Changing a minibinder against a DddA-like deaminase

The target is a DddA-like double-stranded DNA deaminase toxin from Pseudonocardiaceae.

Target sequence: MGYRAKLDNPWPYGRPLQGWRLGDTGEQGDQELASGTTLTSGQIDPAYTAAVQRARELGLARGGFVPDIARHIEIKQASTMSAGETRSIVIGKDPCGIDPVTNVSCHRFLRYFLPPDATLIVYGPQGEPYRYEGKRTS

Starting binder: MSPKEILRELFEEYLKSLSPEDREEVLKMEKEDPELAEFLIVSIIASYDPEAREELEKNGYIDFYPQ

Predicted starting complex, target first:
């Protein structure tokens, strides 16, 4: 069975994950975050477009293939960041694959989506921080 | 079958599905950055192949929660 046939019946997704961008002092900011490809208005989420573009630059999106991880809040956030930016977010679930025995996961590869010198801090629902850094240029 | 053997088989199947030009580009990626090539095939599995995804996840080798 080829992968083309599977593209016609994609994996169903659950309700969007929710999160919030945090301010510089850790307060919950005014920007609500959600997983998925669209905003609540039904328009394409510009952060999803950015994540798909970053995946394409990495060679991870070819032809009609769009990686599932481009829907993730943390991947969308990383893909919208500027070089050297530090950003903190909280999301309703721990990042995928934080168990140290897991070889391939969002946790392991999120750094590829960050621009140089950028830092993304992700807080899960229990408040534990997970820190991700883009490539250092100095 | 080990997780690495499963991924190798899926990667070979994926390569066969590509045009010759795209296949050359993916093979170049594998040579230059084997970890990124592994991430490529896992990203495809996580998006479009639930049976293979479940097999790899049950061994703890990959973890890509649907969001």
């Amino acid at each position: 069975m080829g992968y083309r046939a599977k593209l016609d019946n994609p994996w169903p997704y659950g309700r969007p994950l929710q999160g919030w961008r945090l301010g510089d002092t850790g307060e919950q900011g005014d920007q609500e975050l959600a997983s998925g490809t669209t905003l609540t208005s039904g328009q394409i989420d510009p952060a999803y477009t950015a994540a798909v573009q970053r995946a394409r630059e990495l060679g991870l999106a070819r032809g009609g293939f769009v990686p599932d991880i481009a829907r993730h809040i943390e991947i969308k956030q990383a893909s919208t960041m500027s070089a050297g930016e530090t950003r903190s977010i909280v999301i309703g679930k721990d990042p995928c694959g934080i168990d140290p025995v897991t070889n391939v996961s969002c946790h392991r590869f999120l750094r590829y989506f960050l621009p140089p010198d950028a830092t993304l801090i992700v807080y899960g629902p229990q408040g534990e921080p997970y820190r991700y850094e883009g490539k250092r240029t100095s | 079958m080990s997780p690495k053997e499963i991924l190798r088989e899926l990667f070979e199947e994926y390569l066969k599905s590509l045009s010759p030009e795209d296949r050359e580009e993916v093979l170049k990626m594998e040579k230059e950055d084997p970890e990124l090539a592994e991430f490529l095939i896992v990203s495809i599995i996580a998006s479009y192949d639930p049976e293979a995804r479940e097999e790899l996840e049950k061994n703890g080798y990959i973890d890509f929660y649907p969001q």

All structures and shifts in binding here are predictions, not measurements.

Step 1. What do I62F and Y65Q, in the binder's C-terminal tail, do?

Prediction: Computed binding goes down, so the starting design remains the current lead. Ile62 lay against target Val104, and Tyr65 against target Lys93 and Cys96. Glutamine may cover that surface less well than a ring, but the variant has no reliable placement to show this.

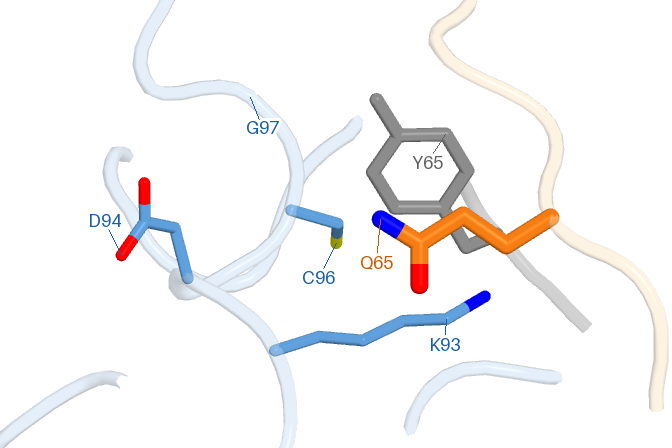
Y65Q, with the old side chain gray, the new one orange, and target residues including Lys93 and Cys96 blue. Dashes in these pictures mark polar contacts in a single prediction; the discussion ignores those that don't recur across predictions.

Step 2. How do P3M in helix 1 and D63S in the tail fare?

Prediction: Predicted binding is essentially unchanged, and neither is kept. Binder position 3 has no lasting contact either way. Asp63 hydrogen-bonded to the backbone of target Gly97 and Val104, whereas serine only grazes that loop in a shifted pose. The contacts do not explain why this costs so little.

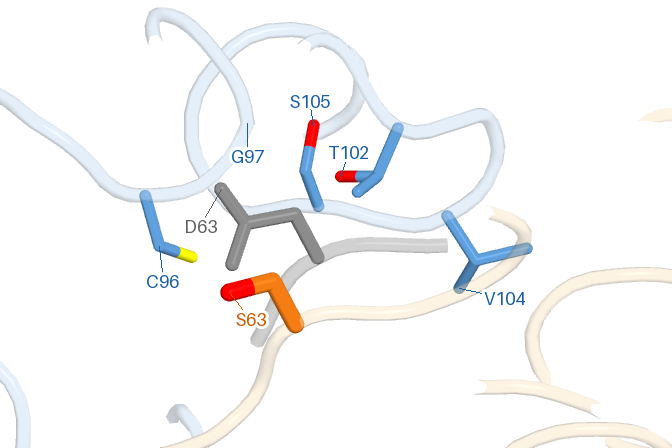
D63S beside target Cys96, Gly97 and Val104.

Step 3. What about L40F in helix 3, with I62M and Q67H in the tail?

Prediction: The variant ranks lower and is dropped. Leu40 rested on target Leu60, while Gln67 hydrogen-bonded to target His72, Ile73 and Glu74. With no dependable new pose, the changes cannot be separated.

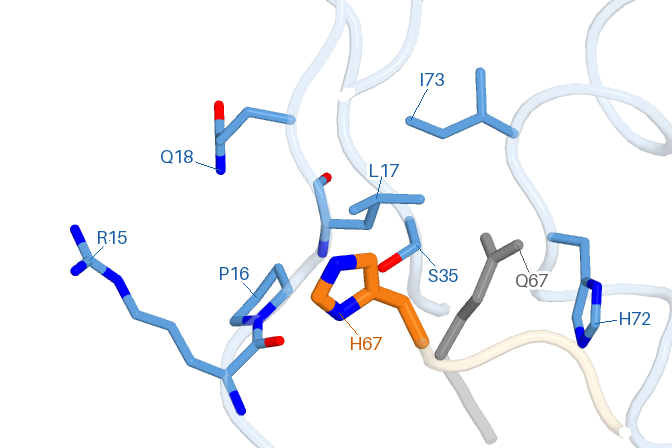
Q67H, overlaid on the earlier pose, near target Leu17, Ser35 and His72.

Step 4. What if I62M accompanies L40G instead?

Prediction: It ranks about level, and the current lead stays. Gly40 and Met62 only skim target Leu60 and Val104, respectively. Binder Tyr14 and Glu25 settle against target Phe65 and Arg62, perhaps offsetting the lost packing.

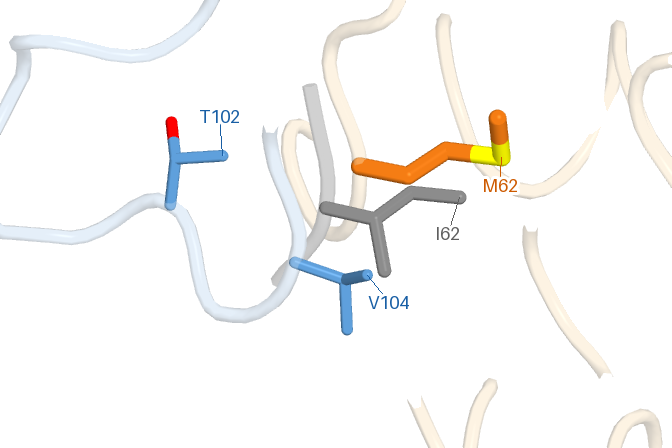
I62M beside target Thr102 and Val104.

Step 5. What follows from F39W in helix 3 and G60M in the tail?

Prediction: Predicted affinity is far lower, and both are discarded. Phe39 sat among target Leu60, Ile69, Val104 and Phe109. Tryptophan may be too large for that hydrophobic patch, or methionine may crowd target Val101 and Thr102, which Gly60 brushed. No trustworthy pose settles it.

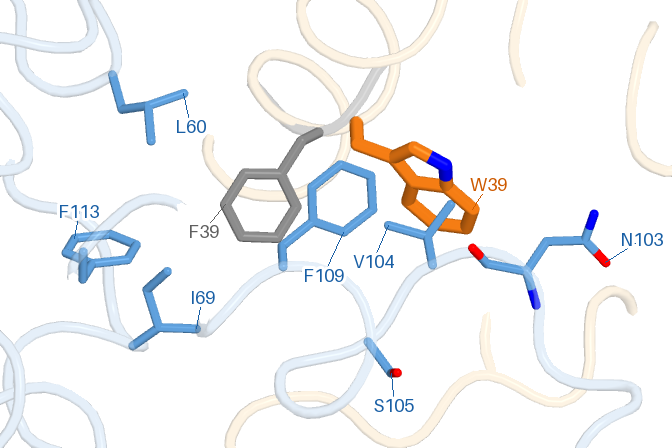
F39W, overlaid on the earlier pose, among target Leu60, Ile69, Val104 and Phe109.

Step 6. How do L40F and Q67H do as a pair?

Prediction: Computed binding goes down, so the current lead stands. The loss in step 3 therefore did not require I62M. The pose is too uncertain to show whether the trouble lies near target Leu60 or His72.

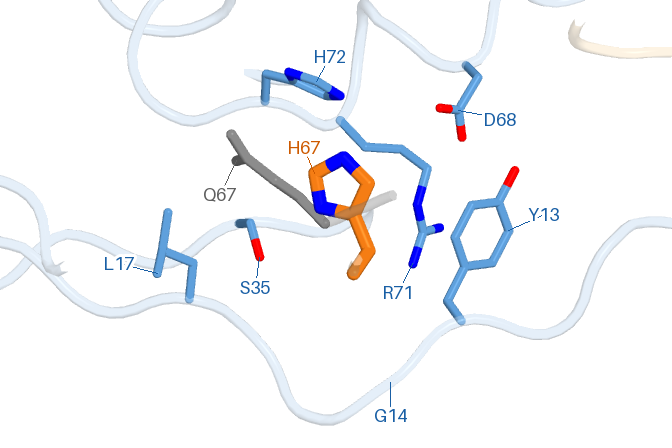
Q67H, overlaid on the earlier pose, near target Ser35, Arg71 and His72.

Step 7. What happens with F39I and Y48V in helix 3, and D49L just beyond it?

Prediction: Predicted binding is greatly reduced, and none is kept. The smaller, branched side chains may underfill the hydrophobic patch and uncover target Phe65, where Tyr48 lay. Asp49 only brushed target Tyr3. The new contacts cannot be established.

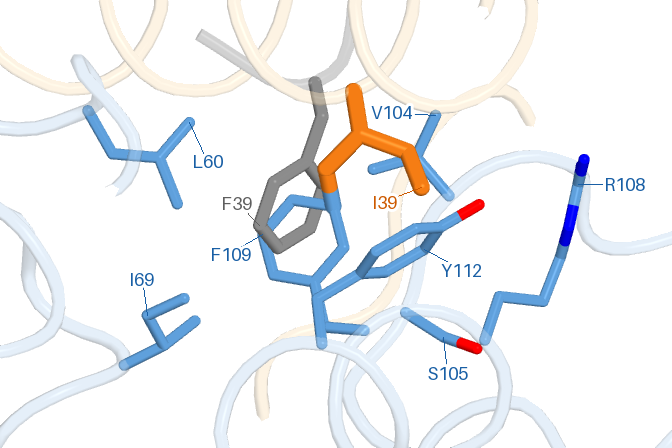
F39I among target Leu60, Ile69, Val104 and Phe109.

Step 8. What about M29I in helix 2, E38D in helix 3 and P66I in the tail?

Prediction: This set ranks lower and is dropped. Met29 reached target Gly59, Glu38 reached target Val104, and Pro66 grazed target Trp11 and Tyr13. Shorter side chains at 29 and 38 might lose that reach, though no reliable pose confirms it.

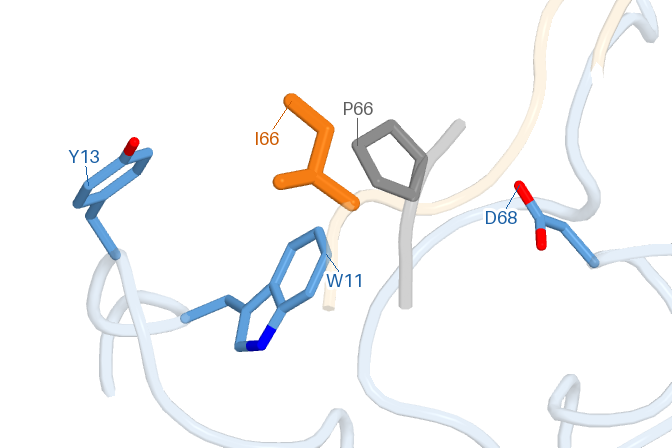
P66I near target Trp11, Tyr13 and Asp68.

Step 9. How do E25F in helix 2, A46V in helix 3 and D63E fare?

Prediction: Predicted affinity is lower, leaving the current lead in place. Phenylalanine cannot keep Glu25's salt bridge to target Arg62, and a longer acid at 63 may fit poorly beside target Gly97. Ala46 had no persistent contact. The variant's placement is unresolved.

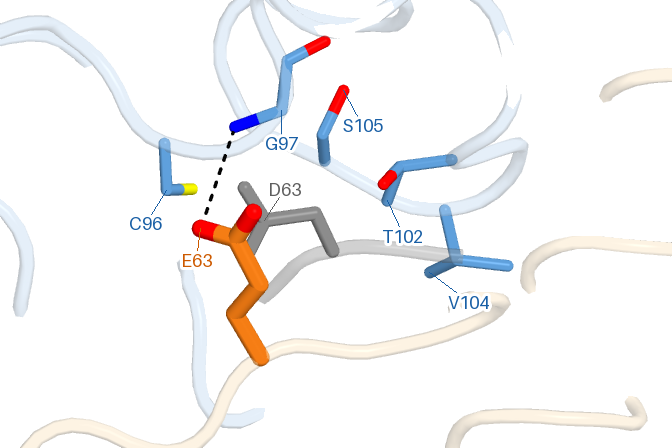
D63E beside target Cys96, Gly97 and Val104.

Step 10. What do S47H in helix 3 and P66N in the tail do?

Prediction: Computed binding goes up, and this becomes the current lead. Ser47 hardly reached target Phe65 and Asp68. Histidine, a ring with polar nitrogens, lies against the first and hydrogen-bonds to the second, a plausible source of the gain. Asn66 makes only light contact, and binder Gln67 loses its hydrogen bond to target His72.

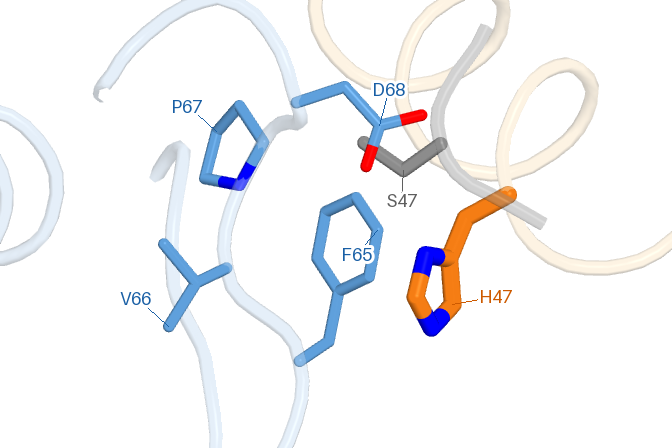
S47H beside target Phe65 and Asp68.

Step 11. What follows from Y48L and N66I?

Prediction: Predicted binding is reduced, and neither is kept. Leu48 loses tyrosine's hold on target Phe65, while Ile66 remains peripheral. The binder shifts, and its Glu38 gains a salt bridge to target Arg108, which apparently does not make up for lost hydrogen bonds to target Asp68 and Gly97.

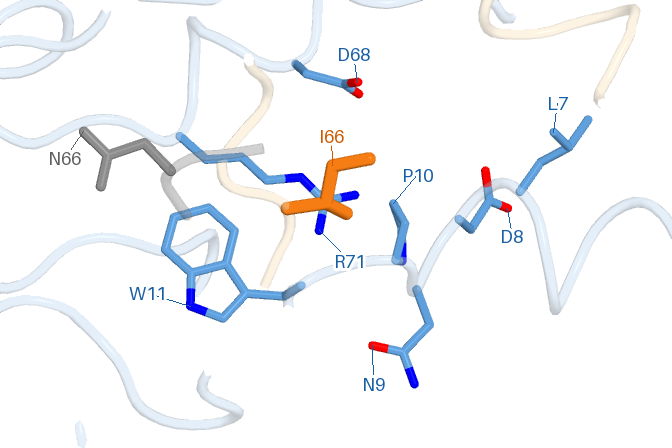
N66I, with the old binder overlaid on the new pose, near target Trp11 and Arg71.

Step 12. How about D33V, in the loop before helix 3, with N66E?

Prediction: The pair ranks lower and is discarded. Val33 still meets target Tyr112 but cannot hydrogen-bond to it as aspartate did, although binder Glu35 now does. Glu66 only skims target Tyr13 and Lys93. Indirect losses may matter, including binder His47's bond to target Asp68 and binder Tyr48's contact with target Phe65.

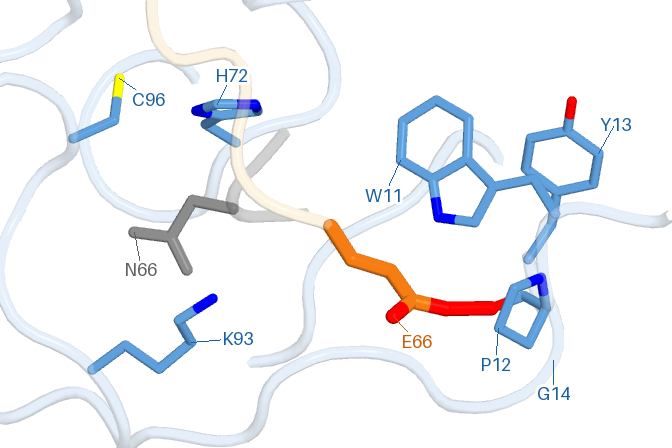
N66E near target Trp11, Tyr13 and Lys93.

Step 13. What happens with E35D, L40F and I41R, all in helix 3?

Prediction: Predicted affinity is higher, and all three join the current lead. Phe40 spans target Leu60 and Phe65, where leucine met only Leu60. Asp35 stays against target Phe109 but loses glutamate's salt bridge to target Arg111, and Arg41 makes no lasting contact. Target Arg62 trades its salt bridge with binder Glu25 for packing and a backbone hydrogen bond to binder Tyr14. Wider hydrophobic coverage may explain the gain, which casts suspicion on Q67H in steps 3 and 6.

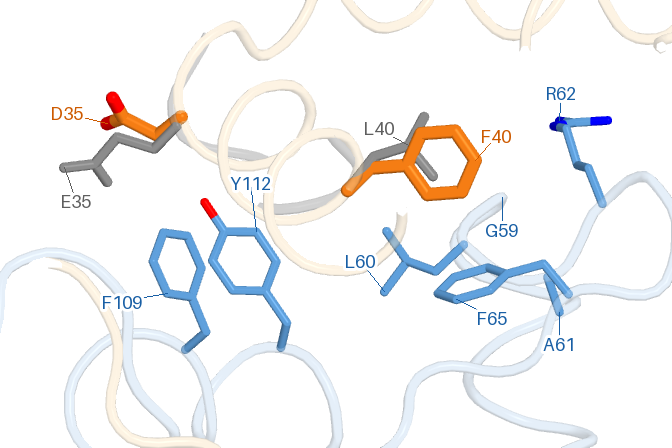
L40F and E35D with target Leu60, Phe65 and Phe109.

Step 14. What do D22E and V26R in helix 2 do alongside F64I in the tail?

Prediction: Computed binding goes down sharply, and the set is dropped. Asp22 formed a salt bridge with target Arg62, which Arg26 might repel. Isoleucine may also fail to replace Phe64's ring against target Ile69, Val104 and Ser105. Without a credible pose, both ideas remain guesses.

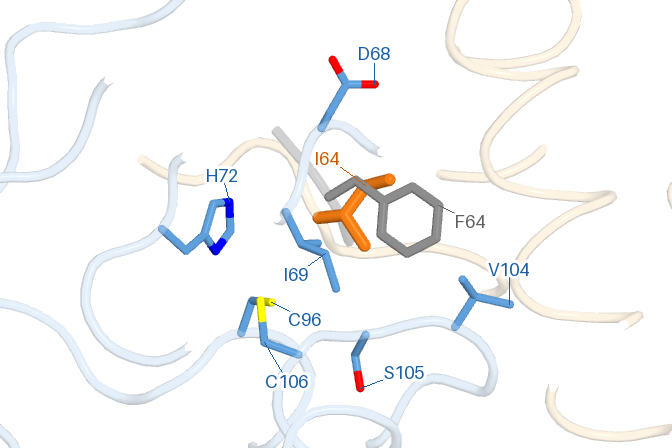
F64I among target Ile69, His72 and Val104.

Step 15. How do R23Q in helix 2 and Y61W in the tail fare?

Prediction: Predicted binding is improved, and both enter the current lead. Trp61 keeps tyrosine's backbone hydrogen bonds and packing with target Asn103 and Val104, perhaps covering them better with its larger ring. Binder position 23 stays off the interface. Binder Asp35 gains a salt bridge to target Arg108, while binder Asp63 moves from target Gly97 to Pro100, so the cause is not isolated.

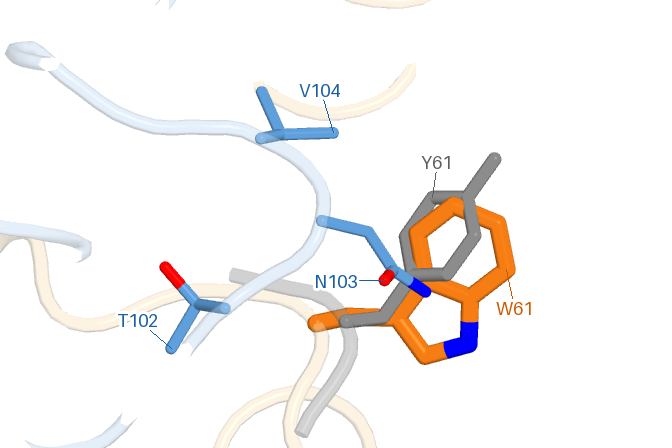
Y61W beside target Thr102, Asn103 and Val104.

Step 16. What if I62M is paired with Q67H?

Prediction: The variant ranks far lower and is discarded. Gln67 nestled against target Leu17, Ser35 and His72 and hydrogen-bonded to target Arg71, Ile73 and Glu74. His67 loses this network as the pose shifts. Binder position 62 touches only lightly either way, making Q67H the likelier cause.

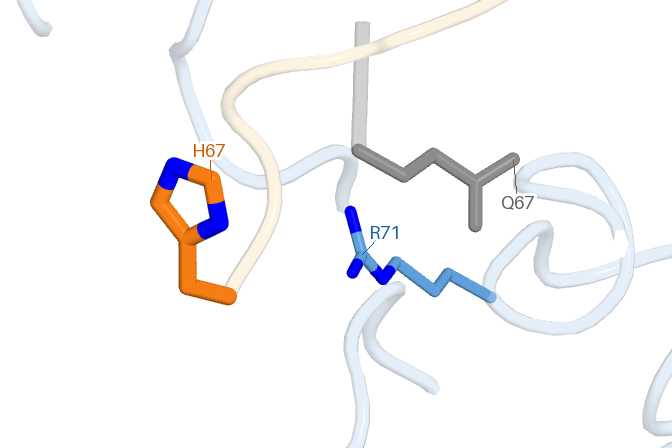
Q67H, with the old binder overlaid on the new pose, near target Arg71.

Step 17. And if Q67H comes with D63S?

Prediction: Predicted affinity is much lower, and neither is kept. In a shifted pose, Ser63 gains hydrogen bonds to target Gly97, Thr102 and Val104, but His67 again loses glutamine's network. A rigid ring seems unable to stand in for the flexible amide.

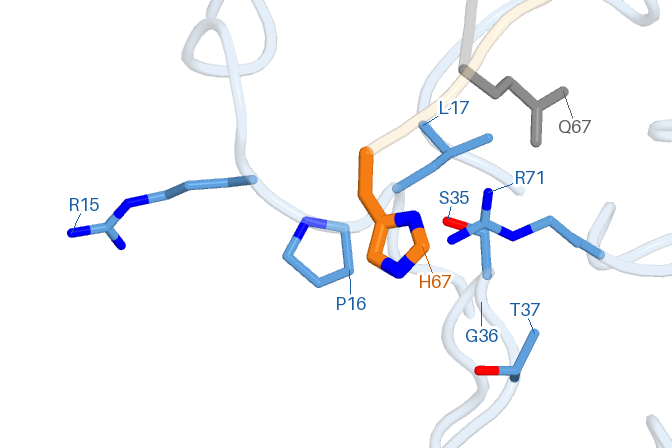
Q67H, with the old binder overlaid on the new pose, near target Leu17, Ser35 and Arg71.

Step 18. What follows from V42Y and I44D in helix 3?

Prediction: Computed binding goes down steeply, so the current lead stands. Val42 rested on target Val104, and Ile44 on target Phe65. Tyrosine may overcrowd the first site, and aspartate would put a charge against the nonpolar second, though no dependable pose emerges.

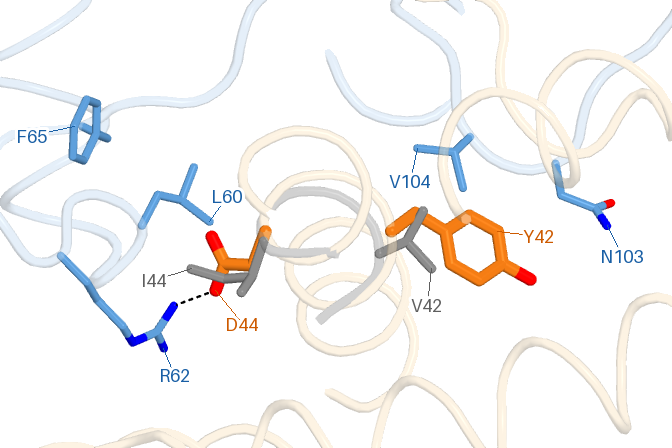
V42Y and I44D with target Phe65 and Val104.

The best design comes from step 15 and ranks far higher than the start, with a confidently modelled interface. It carries R23Q, E35D, L40F, I41R, S47H, Y61W and P66N.

Final binder: MSPKEILRELFEEYLKSLSPEDQEEVLKMEKEDPDLAEFFRVSIIAHYDPEAREELEKNGWIDFYNQ

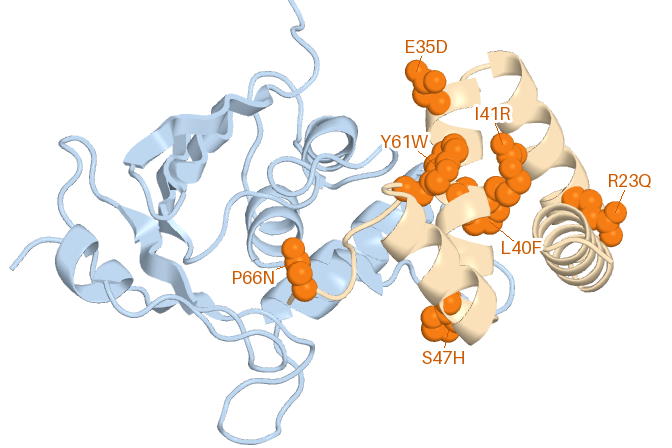
The final complex, with the target pale blue, the binder pale orange and the changed side chains as orange spheres.

What does this target want from a binder? The predictions favor a hydrophobic face on helix 3, where Leu36, Phe39, Phe40, Val42, Ile44 and Tyr48 cover target Leu60, Phe65, Ile69, Val104 and Phe109. Around it they favor polar partners: binder His47 for target Asp68, and acids at binder positions 22, 33 and 35 for target Arg62, Tyr112 and Arg108. In the tail, they favor Gly60 and a large aromatic at 61 along target Asn103 and Val104, phenylalanine at 64, and glutamine at 67 reaching target Glu74.

The predictions argue against histidine at 67, resizing Phe39, shrinking the rings at 48 or 64, and adding bulk at 42 or charge at 44. Every change was made alongside others, so each preference for a single position remains an inference.